The binder, a nanobody, covers a patch of beta strands, neighbouring loops and part of a helix on the UPF0235 protein VDG1235_2232 from Verrucomicrobiota. Nothing here is measured: the structures are computed, and each change in binding reflects how a structure prediction model rates that variant's interface.

Target sequence: MPSSPTSQHILSVKVLPNASRSEIAGWLEDGSLKIRIQSPPQDGKANKALIAFLAKETGVSKNQISIARGETSRQKLIAFERLSSSQWQRLPRP

Starting nanobody: QVQLVETGGGLVQPGGSLRLSCTASGFPFKGYVMTWYRQAPGKQRELVAVINGGDNFTNYTDSVRGRFTISRDNTKNMVYLQMNSLKPEDTAVYYCNVQPYDSWGQGTQVTVSS

Co-folded model of the target and the binder:
Amino acid sequence: MPSSPTSQHILSVKVLPNASRSEIAGWLEDGSLKIRIQSPPQDGKANKALIAFLAKETGVSKNQISIARGETSRQKLIAFERLSSSQWQRLPRP
Amino acid sequence: QVQLVETGGGLVQPGGSLRLSCTASGFPFKGYVMTWYRQAPGKQRELVAVINGGDNFTNYTDSVRGRFTISRDNTKNMVYLQMNSLKPEDTAVYYCNVQPYDSWGQGTQVTVSS
Repeated sequence: MPSSPTSQHILSVKVLPNASRSEIAGWLEDGSLKIRIQSPPQDGKANKALIAFLAKETGVSKNQISIARGETSRQKLIAFERLSSSQWQRLPRP
Repeated sequence: QVQLVETGGGLVQPGGSLRLSCTASGFPFKGYVMTWYRQAPGKQRELVAVINGGDNFTNYTDSVRGRFTISRDNTKNMVYLQMNSLKPEDTAVYYCNVQPYDSWGQGTQVTVSS
């Protein structure tokens, strides 16, 4: 039923860099999606890898994704622009 | 089924305060990110504030930072928006939202006018 005409959707994530592979590792009790990222944390490399990973998982382009908060923190809020319901449903359910 | 009900809107003078409430049911409220959005006439709905399920990570759009505070009560399944120092530009319908379900309440009107 639901057209939800919003300018952004927000995903809370907790990022673990230096992983052997990038993967979604489930939902944490605080509503954050735990994401392992195959990248070092330095020089924004994990952030770039996170954005690329989320673009692939949802099927959107990287320029639809930004870090709204927590750019230097493992805890982040990720903003997605203009997603369809089916793109959101590609993320696991809590 | 997910239900979100916003209350607390009204007419207030510039500089005044209001507290919006959102009552949530039909999902395990603790553990979900809750957001407030607003939509002014003729404009797109815009993000106002977000809070994670643990009540320890919030963010705000720049135009409300320092004036609005989002909070939640996980024992009552409620989320709040304390709005202080209200301006005419804050006039909008305010909506509560829960993600990833992408579910919305009906909204509550806030009007800031002298």

Residues are numbered sequentially along each chain, not by an antibody scheme.

## Round 1: N52A

The binder's N52, in CDR2, only grazes target S12, D30, S32 and Q75. After N52A, how well does the nanobody bind?

Probably better than before, and the mutation is kept. The pose shifts: A52 lies lightly against target L77, and binder Y32 moves from target P94 to D30 and G31. A small nonpolar side chain may sit more comfortably beside that leucine.

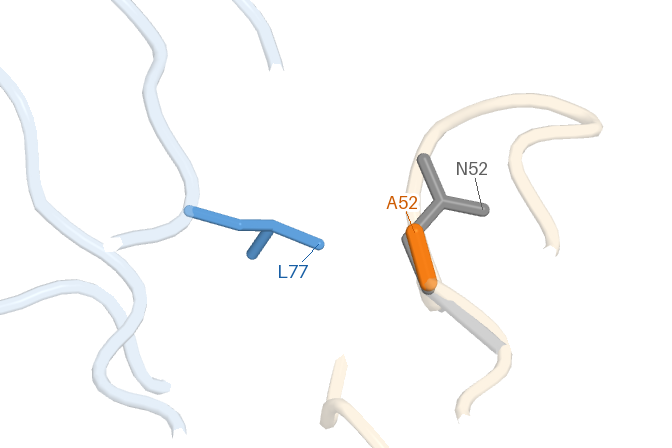
N52A near target L77, with the old binder laid onto the new pose, the old side chain gray, the new one orange and target residues blue. These views use one predicted model apiece and draw its polar contacts as dashes; the text follows the consensus of the predictions, so the two can differ.

## Round 2: Q99S

In CDR3, Q99 rests against target I10 and hydrogen-bonds to its backbone. Does Q99S make the nanobody a weaker binder?

No, it is predicted to be a stronger one, and serine stays. The backbone bond survives, and binder D102 gains a hydrogen bond to target Q89. Serine seems to do the same polar job in less space.

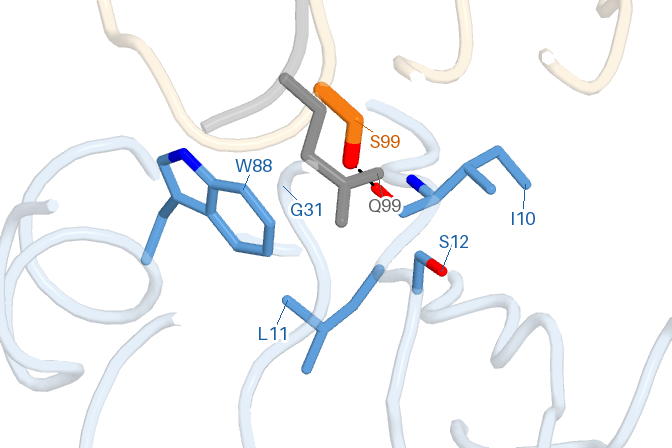
Q99S with target I10, S12 and W88.

## Round 3: V33M

V33, in CDR1, brushes target I10, S12 and L77. Is binding lost with V33M?

Yes, predicted binding declines sharply, so valine remains. The complex cannot be modelled with confidence, leaving it a guess that methionine is too long to fit against these strands.

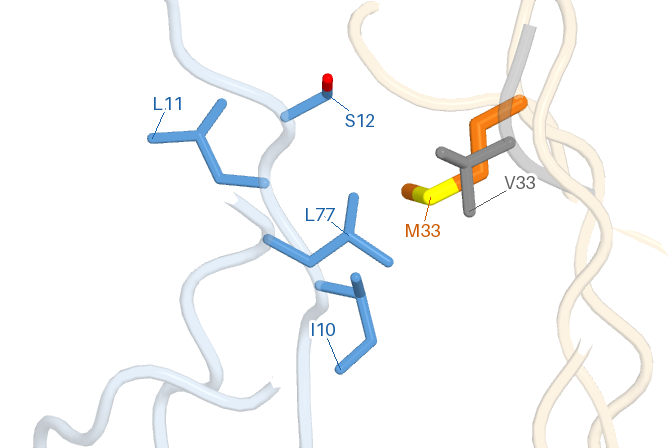
V33M with target I10, S12 and L77.

## Round 4: Y32N

The binder's Y32, also in CDR1, lies against target D30 and G31. What does Y32N mean for target engagement?

Probably weaker engagement, and the mutation is dropped. Asparagine scarcely reaches those residues, and binder D102 loses its bond to target Q89. A small polar side chain likely offers the loop too little packing surface.

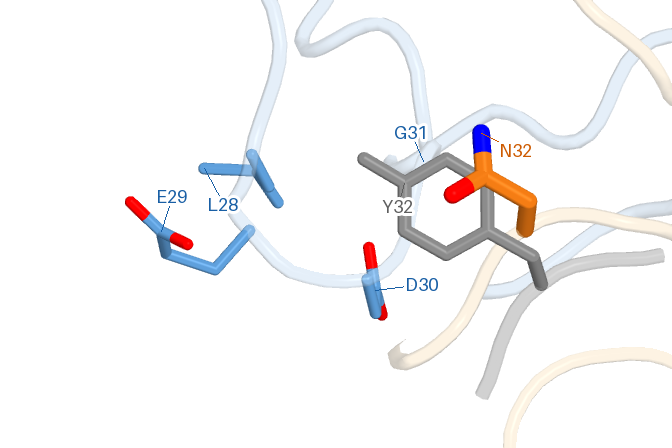
Y32N with target L28, E29, D30 and G31.

## Round 5: D55Y

D55, in CDR2, forms a salt bridge with target R69. How well does the nanobody bind after D55Y?

Probably better than before, making this the best design so far. In a shifted pose, tyrosine lies against target R69, G70, Q75 and L77 and hydrogen-bonds to the Q75 backbone. This broader contact appears to outweigh the lost salt bridge.

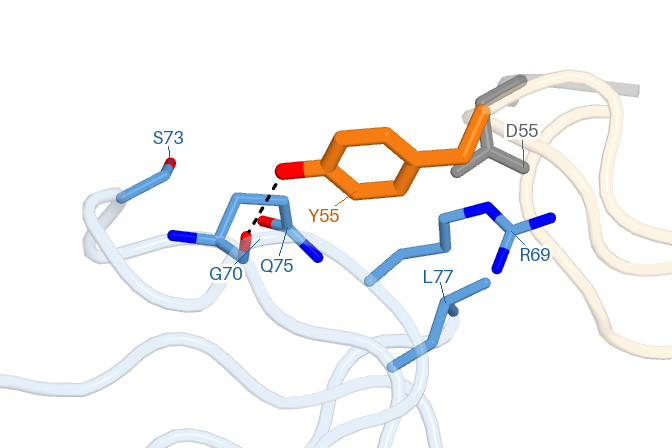
D55Y with target R69, G70, Q75 and L77, the old binder laid onto the new pose.

## Round 6: Y32L

Binder Y32 still leans on target D30 and G31. Does Y32L weaken binding?

No, modelled binding is stronger, and leucine is carried forward. The pose shifts again, with L32 settling against target W27, G31 and P94. Binder P28 now meets target P94, and binder F29 meets target W27 and E29, while Y55 in CDR2 leaves target R69 and G70. Leucine plausibly lets CDR1 form a hydrophobic cluster with the target's tryptophan and proline.

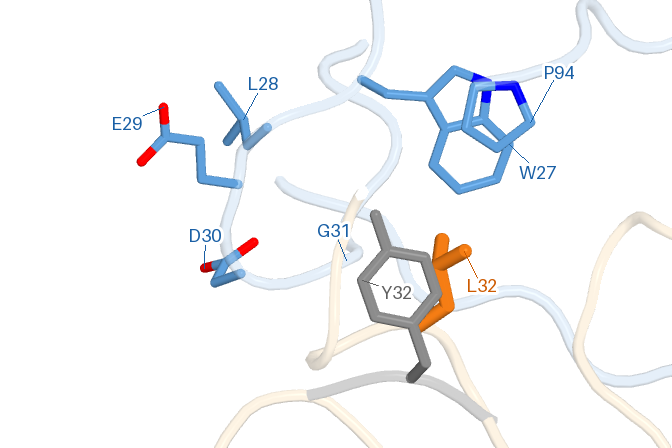
Y32L with target W27, D30, G31 and P94.

## Round 7: Y55D

In this pose, binder Y55 has no lasting contact with the target. Is binding lost with Y55D, which restores the starting residue?

No, the prediction is a gain, and aspartate is kept. The salt bridge to target R69 returns, and binder A52 settles on target L77. The preference here seems to depend on pose: once the ring has nothing to lie on, a charge pair is worth more.

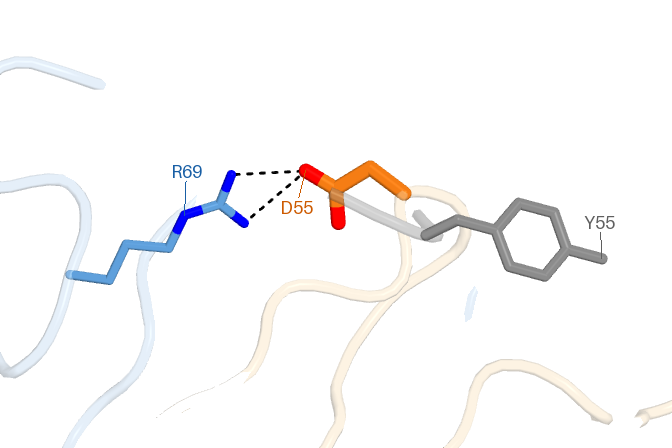
Y55D with target R69.

## Round 8: Y101E

Y101, in CDR3, sits against target R93 and P94 at the end of the chain. What is the consequence of Y101E for engagement?

Probably much weaker engagement, so tyrosine stays. Glutamate only skims target W88 and R93, forming no salt bridge, and binder P28 and F29 lose contacts. The ring's broad surface apparently matters more than an opposite charge near the arginine.

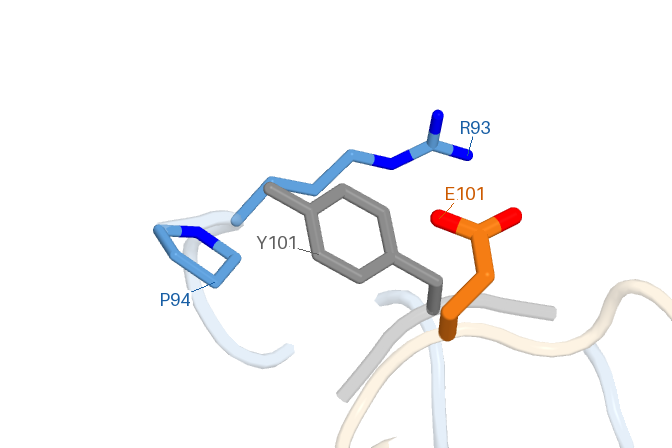
Y101E with target R93 and P94.

## Round 9: P28T

The binder's P28, in CDR1, rests on target P94. With P28T in place, how well does the nanobody bind?

Probably less well than the best design so far, which keeps its proline. Threonine finds no stable partner, and binder F29 comes away from target W27, E29 and P94. Proline's rigidity may hold its neighbour in position.

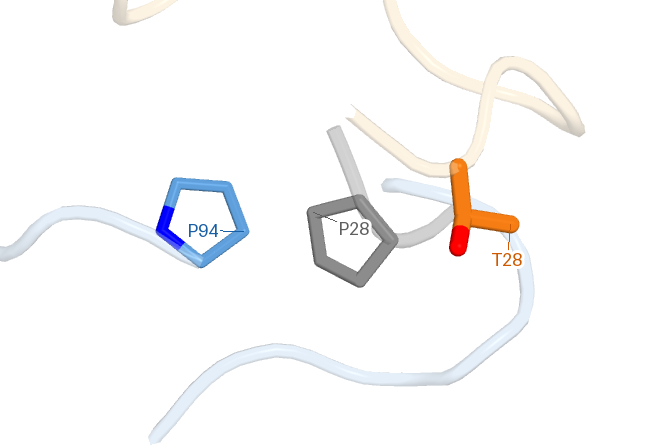
P28T with target P94.

## Round 10: G54K

G54, in CDR2, makes no consistent contact with the target. Does G54K make this a weaker binder?

Yes, far weaker by prediction, and it is discarded. Lysine does form a salt bridge with target D30, but binder F29 leaves target W27, and CDR3 loses contacts with target R93 and Q89. The new pair may pull the binder out of place, or the loop may need glycine's flexibility.

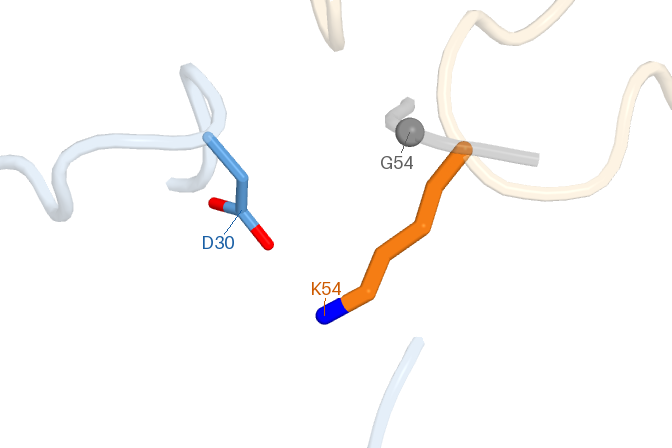
G54K with target D30.

## Round 11: S99Q

Binder S99 hydrogen-bonds to the backbone of target I10 and now also touches target W88. Is binding lost with the reversion S99Q?

Yes, computed binding falls steeply, and serine is retained. Glutamine keeps the bond and lies against target H9 and I10 instead of W88, while the salt bridge from binder D55 to target R69 breaks. The longer side chain may stop the rest of the interface from seating.

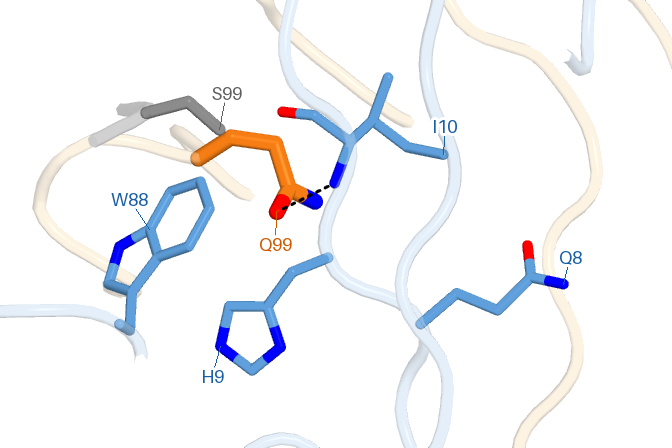
S99Q with target H9, I10 and W88.

## Round 12: G31Y

The binder's G31, in CDR1, lightly touches E29, D30 and G31 of the target. How would G31Y affect engagement?

It probably weakens it greatly, so glycine remains. Tyrosine lies against target D30, but binder P28 and F29 lose contacts with target P94, W27 and E29. Bulk here likely pushes CDR1 away from the hydrophobic patch.

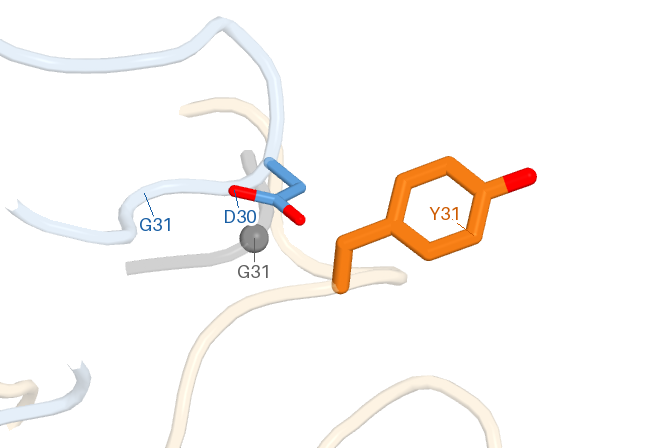
G31Y with target D30 and G31.

## Round 13: L32I

Binder L32 nestles against target W27, G31 and P94. After L32I, how well does the nanobody bind?

Probably far less well than before, and leucine stays. Isoleucine merely brushes target D30 and G31, and binder P28 and F29 again lose contacts. The two side chains have the same size, so shape is the likely cause: isoleucine branches closer to the backbone.

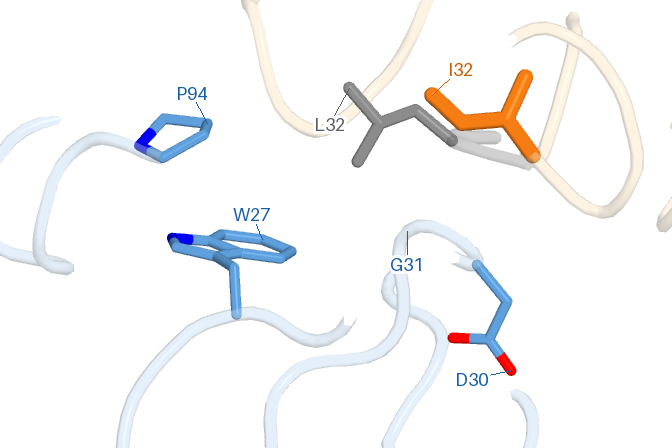
L32I with target W27, D30, G31 and P94.

## Round 14: S99R

S99, in CDR3, still contacts target W88 and the I10 backbone. Does S99R make the nanobody a weaker binder?

Yes, it is expected to be much weaker, and the mutation is set aside. No reliable pose emerges to explain why, though the result with glutamine also suggests there is little room for a long side chain.

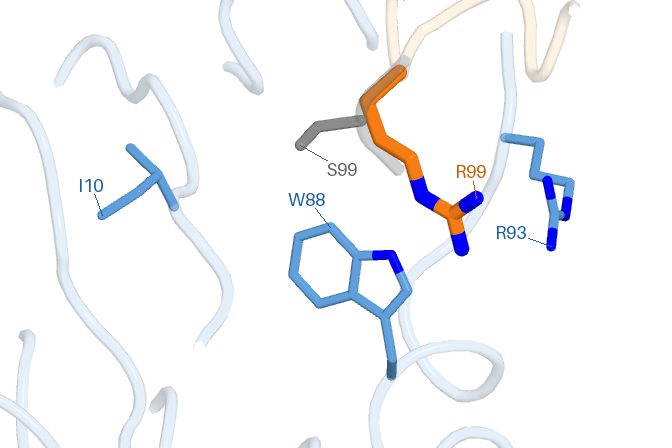
S99R with target I10, W88 and R93.

## Round 15: Y101Q

The ring of binder Y101 lies along target R93 and P94. Is binding lost with Y101Q?

Yes, modelled binding drops a long way, so tyrosine is kept. Glutamine makes only glancing contact with target W88, R93 and P94, and CDR1 loosens too. Since neutral glutamine and charged glutamate both fare badly, the missing ring is the likelier cause than charge.

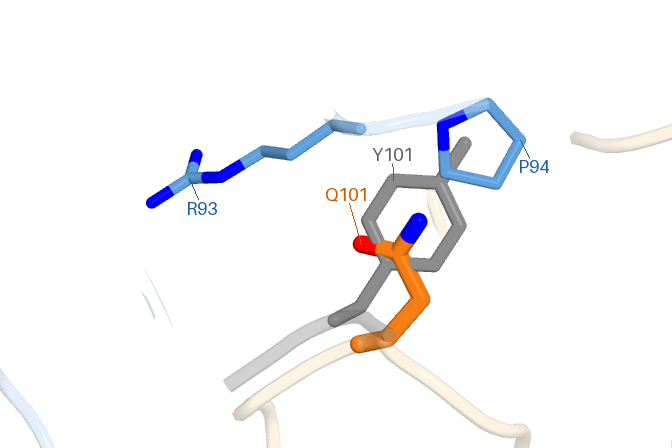
Y101Q with target R93 and P94.

## Round 16: D102Y

D102, in CDR3, hydrogen-bonds to S85 and Q89 on the target's helix. What follows from D102Y for engagement?

Probably far weaker engagement, and aspartate remains. Tyrosine contacts target H9, S84, S85 and W88 and bonds to the L83 backbone, but the pose shifts and binder P28 and F29 lose contacts. The new packing seems not to repay those losses and the missing helix bonds.

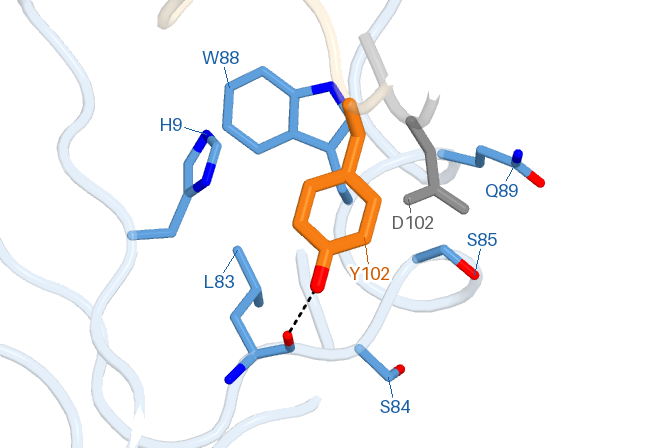
D102Y with target H9, L83, S85, W88 and Q89.

## What does this target want from a binder?

The best design overall carries Y32L, N52A and Q99S. It is predicted to bind far better than the start, with a confidently modelled interface.

Its sequence: QVQLVETGGGLVQPGGSLRLSCTASGFPFKGLVMTWYRQAPGKQRELVAVIAGGDNFTNYTDSVRGRFTISRDNTKNMVYLQMNSLKPEDTAVYYCNVSPYDSWGQGTQVTVSS

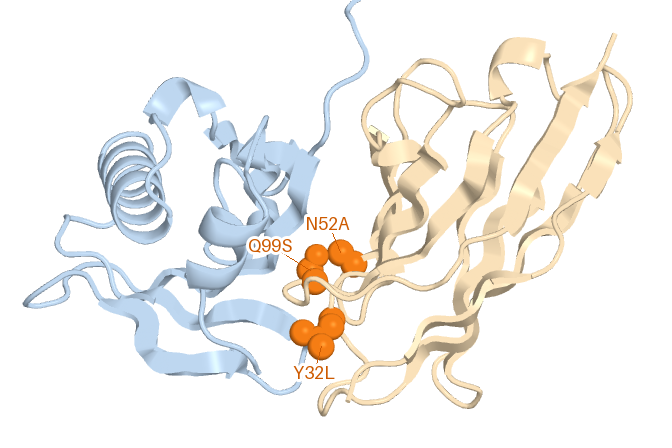
The whole final complex, target pale blue and binder pale orange, with the side chains that differ from the start as orange spheres.

The predictions favor a closely fitted nonpolar cluster around target W27 and P94, built from binder P28, F29, L32, P100 and Y101. Within it they prefer proline at 28, leucine at 32 and tyrosine's ring at 101. On the strands, binder V33, L47 and V50 cover target I10, while binder A52 and F57 cover target L77.

They also favor short polar side chains with well-placed partners: serine at 99 for the backbone of target I10, aspartate at 102 for target S85 and Q89 and, in this pose, aspartate at 55 for target R69.

They disfavor long side chains at binder positions 33 and 99, and bulk in place of the binder's glycines at 31 and 54. A new salt bridge or aromatic contact is predicted to be a poor trade when it comes with CDR1 lifting off target W27.